Designing a nanobody against a DUF3240 domain-containing protein

The target is a DUF3240 domain-containing protein from a Gammaproteobacteria bacterium.

Target sequence: MNDTEALVTLNVPPDLEEQIVDWLLAREDGTGFTSFPVYGHSTSHAGLSPTEQVTGRQRRQQFQIQIRADNVNAFIDNVRQSFGAAGIHYWVLPLTLGGHLAAPT

Starting nanobody, numbered sequentially rather than by an antibody scheme: DVQLQESGGGLVQAGGSLRLSCAASGSIDDLLIVGWWRQAPGKEREFVARIFKSRSTILADSVKGRFTISIDSAENTLALQMNRLKPEDTAVYYCFATRRRQYWGQGTQVTVSS

Structure prediction before any mutation:
Amino acid sequence: MNDTEALVTLNVPPDLEEQIVDWLLAREDGTGFTSFPVYGHSTSHAGLSPTEQVTGRQRRQQFQIQIRADNVNAFIDNVRQSFGAAGIHYWVLPLTLGGHLAAPT
Amino acid sequence: DVQLQESGGGLVQAGGSLRLSCAASGSIDDLLIVGWWRQAPGKEREFVARIFKSRSTILADSVKGRFTISIDSAENTLALQMNRLKPEDTAVYYCFATRRRQYWGQGTQVTVSS
């Protein structure tokens, strides 16, 4: 049937990195993910350390989670219930194709 | 598989205090996140406070300095101490928890009269 996938990106304050990792690892569906540090550039000083306010950039942790497209809304709702109002930004990209490269059959 | 039960709601005058409790059916120390959301009539649920397994806490800006969230491991309960209550704090308060999925209590009414 429809196996369309999407890439969910969570842009997360660094203080929440461990909690996001623990949460993603504990999920029932065994969803895999990758993460990497980034710098956010914002006109708002909310959540910036004194050093970040001087440099004009904020260290963030970005997570990428590949999910079936029909599960994206539920996944976002679950993130909102657990981490809402915590300064997390998200966006979702459709995937043309994705998968694991298994041995040829 | 986690059951949550709130208690401690009621009617209180503005400026007063109230303490909500939430009992969990499993060990509260094994939960990744526990906390409180609230819903006033005609509004969507609003985040109030959460505490992580690490015991770091996050409170909504609207309640910082007035509310305190804590866990009593010996009693296996989550608590919300609400001080200097305002009429705007009137809502049904829901306990929530996260482990493999999210779990919700039935809610307890808090009414703050002016």

Every structure and binding outcome here is a computer prediction, not a measurement.

Binder F52, in CDR2, rests against the target's L16, Q19 and F83. What happens with F to T at position 52?

Prediction: Binding is much weaker, and the starting design remains the incumbent, the best so far. No reliable pose emerges, but small, polar threonine probably cannot cover this largely hydrophobic patch.

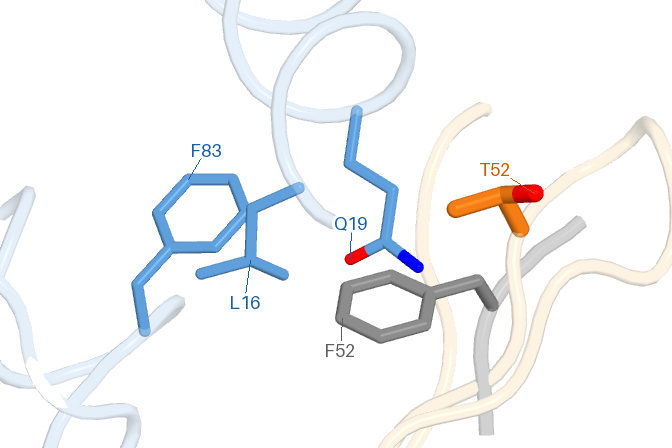
F to T at position 52, with the old side chain gray, the new one orange and target L16, Q19 and F83 blue. In every panel, a dashed line is a polar contact in that particular model; the discussion ignores those that don't recur across predictions.

Binder L32, in CDR1, grazes target D22, W23 and A26, while I58, in CDR2, lies against target L16. What about L to W at position 32 with I to Y at position 58?

Prediction: The pair is very harmful and is dropped. The complex is too uncertain to read. Either larger ring might crowd the interface.

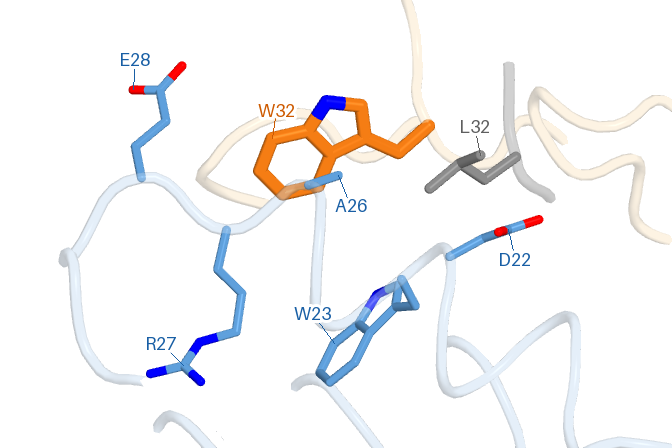
L to W at position 32, with target D22, W23, A26, R27 and E28.

How does L to K at position 32 fare alone, given leucine's light contact with target D22, W23 and A26?

Prediction: Affinity is far lower, so leucine stays. Lysine might seem a natural partner for D22, and without a dependable pose the loss goes unexplained.

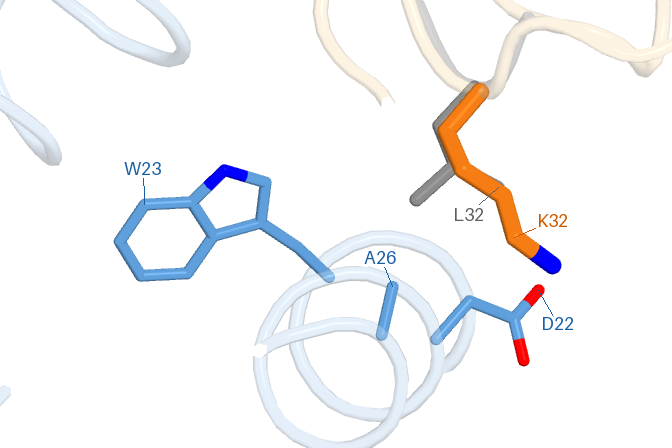
L to K at position 32, with target D22, W23 and A26.

What does F to V at position 52 do, where the binder's ring meets target L16, Q19 and F83?

Prediction: It is strongly unfavorable, and the incumbent stands. The binding geometry is unresolved, but valine is nonpolar too, so size and shape probably matter here.

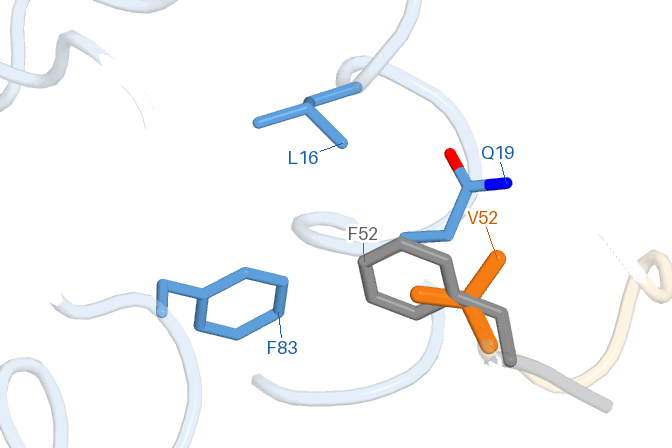
F to V at position 52, overlaid on the incumbent's pose, with target L16, Q19 and F83.

Binder I33 sits against target S82 and F83, while R101, in CDR3, has no steady partner. What follows from I to V at position 33 with R to Y at position 101?

Prediction: Binding is weaker, and neither substitution is kept. With no trustworthy pose, the cause could be the shorter side chain, the lost charge or both.

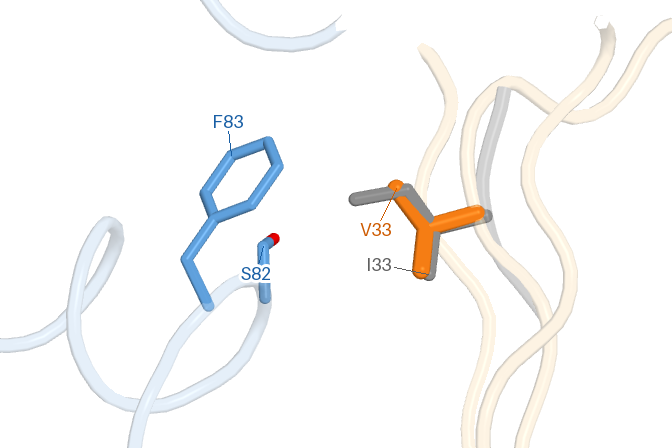
I to V at position 33, with target S82 and F83.

Binder R50, in CDR2, hydrogen-bonds to the backbone of target S82 and G84 and leans on F83. What is the effect of R to H at position 50?

Prediction: It is harmful, and arginine stays. The variant cannot be placed with confidence. Perhaps a rigid, polar ring fits poorly beside F83.

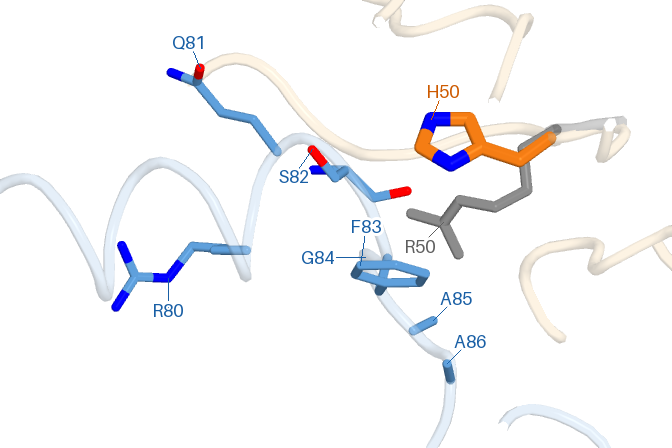
R to H at position 50, with target R80 through A86.

Binder L32 brushes target D22, W23 and A26, and S54, in CDR2, hydrogen-bonds to target Q19. What if a round combines L to F at position 32 with S to D at position 54?

Prediction: Affinity is lower, and the pair is set aside. No clear pose results, and neither substitution can be singled out.

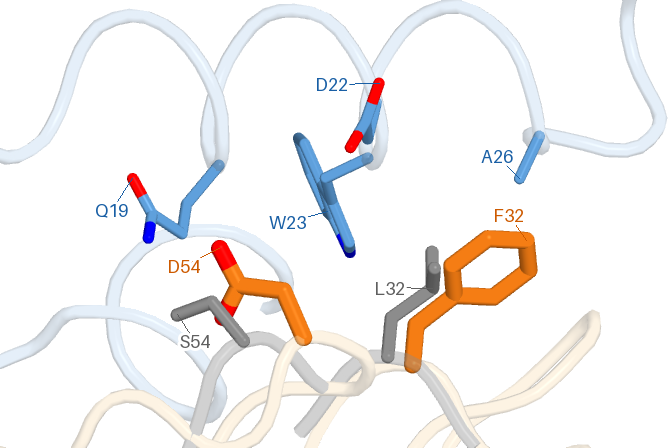
L to F at position 32 and S to D at position 54, with target Q19, D22, W23 and A26.

Recall that binder R50 touches target F83 and bonds to the backbone on either side. How about R to L at position 50?

Prediction: It is harmless but brings no clear gain, so the incumbent is unchanged. Leucine keeps the F83 contact without the backbone bonds. Binder W37, F47 and F96 gain contacts with target R80, G84 and Q81 respectively, while binder W104 loses its hydrogen bond to Q81. Added packing may offset the lost bonds.

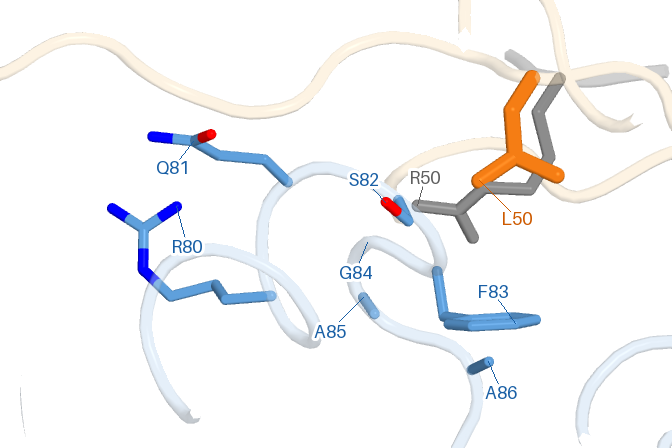
R to L at position 50, with target R80 through A86.

Binder I58 lies against target L16. What comes of I to H at position 58?

Prediction: Binding is stronger, and this becomes the incumbent. Histidine still meets L16, and binder L32 now settles against target W23. A small shift in seating may be responsible, though the contact at position 58 does not itself explain the gain.

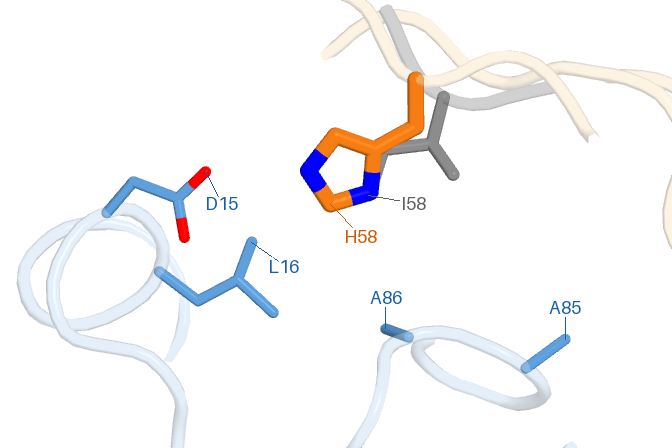
I to H at position 58, with target D15, L16, A85 and A86.

Binder L32 now rests on target D22 and W23, and binder I33 on target S82 and F83. What happens with L to Y at position 32 and I to V at position 33?

Prediction: The combination is highly unfavorable and is discarded. It yields no credible pose. Aromatics at 32 and valine at 33 have appeared in losing pairs before, but never alone, so blame remains uncertain.

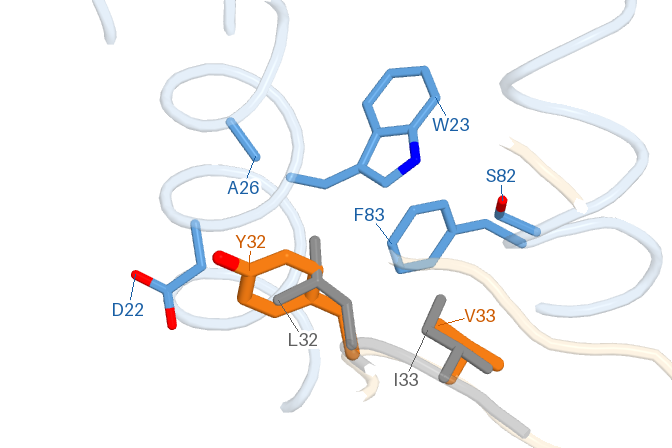
L to Y at position 32 and I to V at position 33, with target D22, W23, A26, S82 and F83.

With binder L32 against target D22 and W23, and R99 in CDR3 just reaching target A26, what about L to E at position 32 and R to G at position 99?

Prediction: The pair is helpful, and both join H58 in the incumbent. E32 contacts target D22 and A26, despite sharing the charge of D22. Binder R100 gains a backbone-to-backbone hydrogen bond with target E28, and framework W37 packs against target Q81 and bonds to its backbone. Glycine's flexibility may let CDR3 settle closer, but neither substitution can take sole credit.

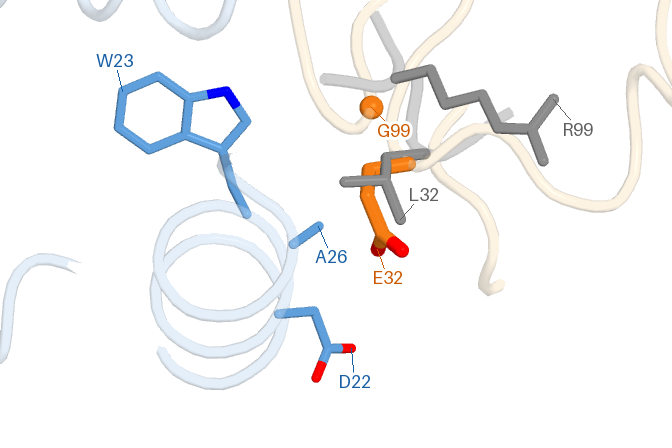
L to E at position 32 and R to G at position 99, with target D22, W23 and A26.

Binder I33 still meets target S82 and F83. How does I to P at position 33 fare?

Prediction: Affinity is much lower, and isoleucine stays. Proline keeps those contacts, and binder T98 and Q102 gain others, but binder E32 no longer packs against target D22 and A26, nor binder R101 against target E28. Proline's constrained backbone may distort CDR1.

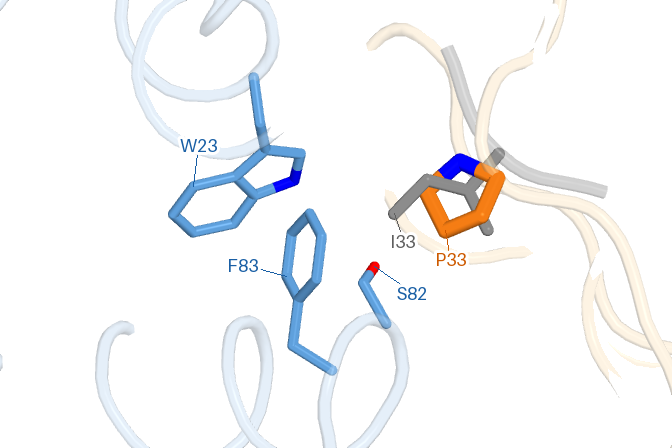
I to P at position 33, with target W23, S82 and F83.

Binder F96, in CDR3, only skims target Q81 and S82. What does F to R at position 96 do?

Prediction: It is very harmful and is not kept. No reliable complex forms. The ring may support the binder's own structure, or a charge may be unwelcome here.

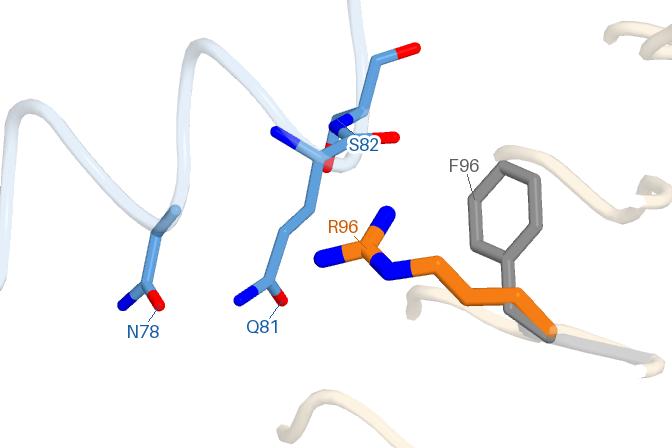
F to R at position 96, overlaid on the incumbent's pose, with target N78, Q81 and S82.

What about I to G at position 33, where the binder's side chain lies on target S82 and F83?

Prediction: Binding is far weaker, so the incumbent holds. Glycine makes no steady contact, and binder Q102 loses a hydrogen bond to target Q81, although binder T98 gains one to target S82. Isoleucine probably provides both packing and a suitable loop shape.

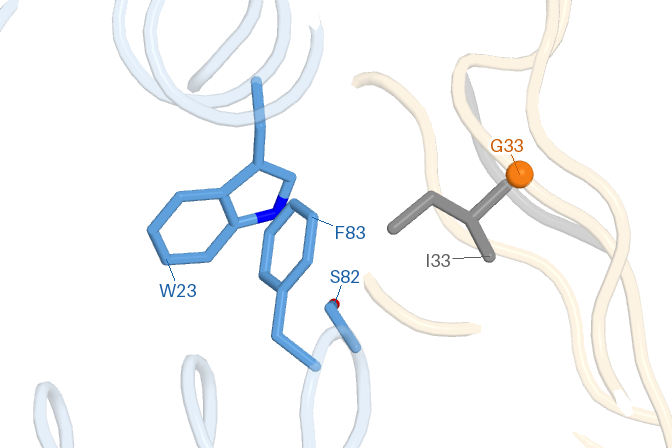
I to G at position 33, with target W23, S82 and F83.

Binder S54 now only brushes target Q19, while binder R101 forms a salt bridge with target E28. What follows from S to T at position 54 with R to E at position 101?

Prediction: The pair is unfavorable and is dropped. T54 hydrogen-bonds to Q19, but E101 puts a negative charge beside E28, and binder R100 loses its backbone bond there. Repulsion is the likelier cause, though it is not tested alone.

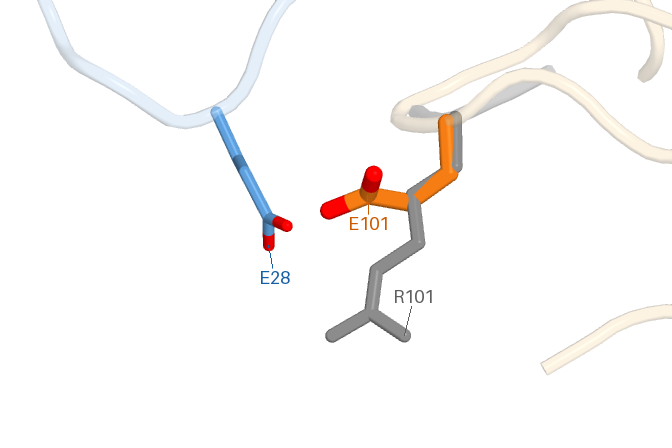
R to E at position 101, with target E28.

Binder S56, in CDR2, grazes target Q19, and binder G99 grazes target A26 and R27. What if a round pairs S to N at position 56 with G to D at position 99?

Prediction: Affinity is far lower, and neither is carried forward. Both new residues touch the target only lightly. Binder W37 and Q102 gain packing, but target E28 loses its backbone bond to binder R100 and its salt bridge to binder R101. Aspartate may reshape the loop or repel E28.

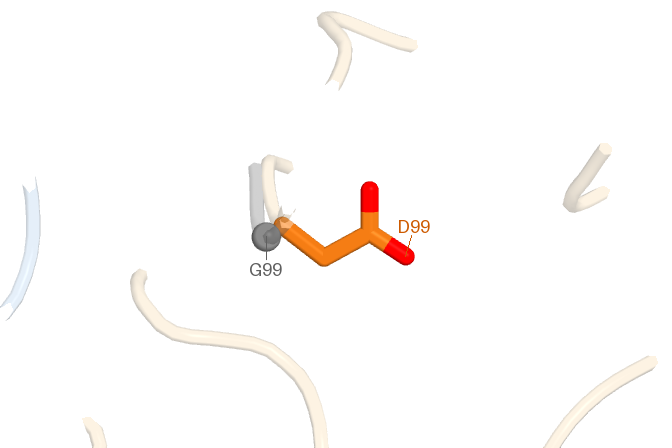
G to D at position 99, with no target residue near enough to draw.

Binder F52 continues to cover target L16, Q19 and F83. What is the effect of F to A at position 52?

Prediction: It is strongly unfavorable, and phenylalanine stays. Alanine reaches only Q19. Binder R50 also loses its bond to the backbone of target S82, and binder H58 leaves target L16, suggesting that the ring helps position its neighbors.

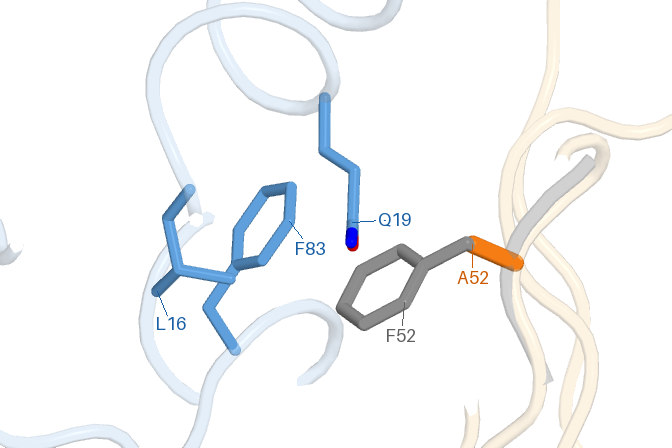
F to A at position 52, with target L16, Q19 and F83.

And F to Y at position 52, against the same target L16, Q19 and F83?

Prediction: Binding is much weaker, leaving the incumbent in place. There is no dependable pose to inspect, but tyrosine adds only a hydroxyl, so the site may lack room or a polar partner for it.

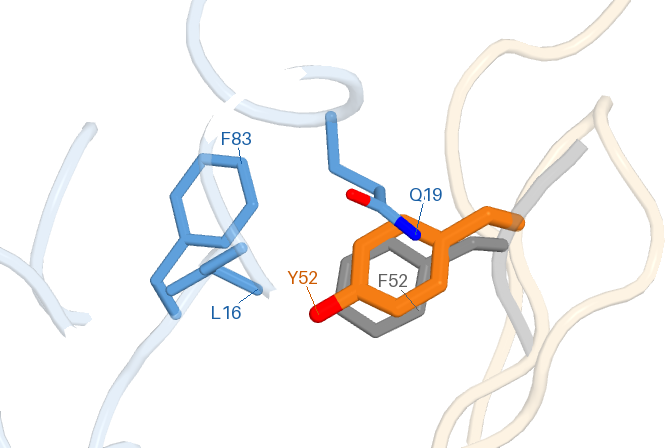
F to Y at position 52, with target L16, Q19 and F83.

Binder T98, in CDR3, touches target W23 and hydrogen-bonds to it. What comes of T to S at position 98?

Prediction: Affinity is higher, and serine enters the incumbent. It hydrogen-bonds to target W23 and S82, and binder Q102 gains a bond to W23. Removing the methyl group may free the hydroxyl to reach both partners.

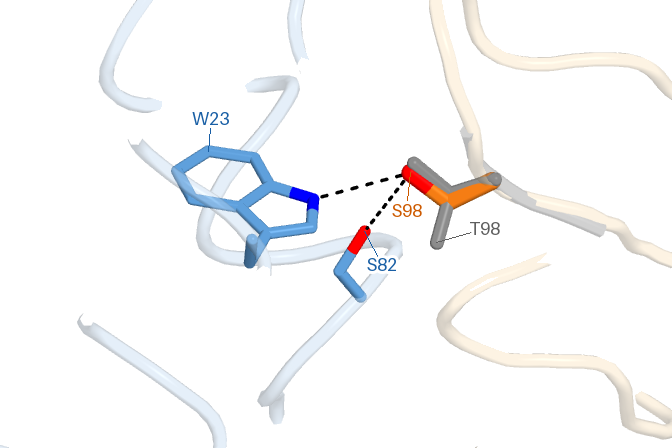
T to S at position 98, with target W23 and S82.

The best design overall carries L to E at position 32, I to H at position 58, T to S at position 98 and R to G at position 99. Its predicted binding is far stronger than the starting design's, and its interface is modelled with confidence.

Final sequence: DVQLQESGGGLVQAGGSLRLSCAASGSIDDLEIVGWWRQAPGKEREFVARIFKSRSTHLADSVKGRFTISIDSAENTLALQMNRLKPEDTAVYYCFASGRRQYWGQGTQVTVSS

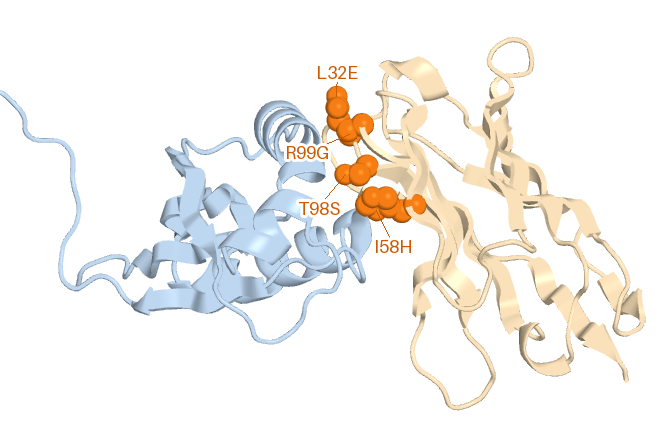
The final complex, with the target pale blue, the binder pale orange and the substituted side chains as orange spheres.

What, then, does this target want from a binder? The predictions favor a closely fitted hydrophobic center, with binder F52 and I33 against target F83, and binder F52 and H58 against target L16. Beside it, binder R50 bonds to the target backbone, although leucine does about as well. Framework W37 and W104 hold target Q81, with binder F96 alongside.

In CDR3, they favor a small hydroxyl at 98, which joins binder Q102 in bonding to target W23 and S82, and arginines at 100 and 101 facing target E28. Glycine at 99 and glutamate at 32 are favored as a pair.

They argue against smaller residues or tyrosine at binder position 52, proline or glycine at 33, lysine at 32, histidine at 50 and arginine at 96. Aromatics at 32 and acidic residues at 99 or 101 also look best avoided, though that evidence comes only from paired substitutions.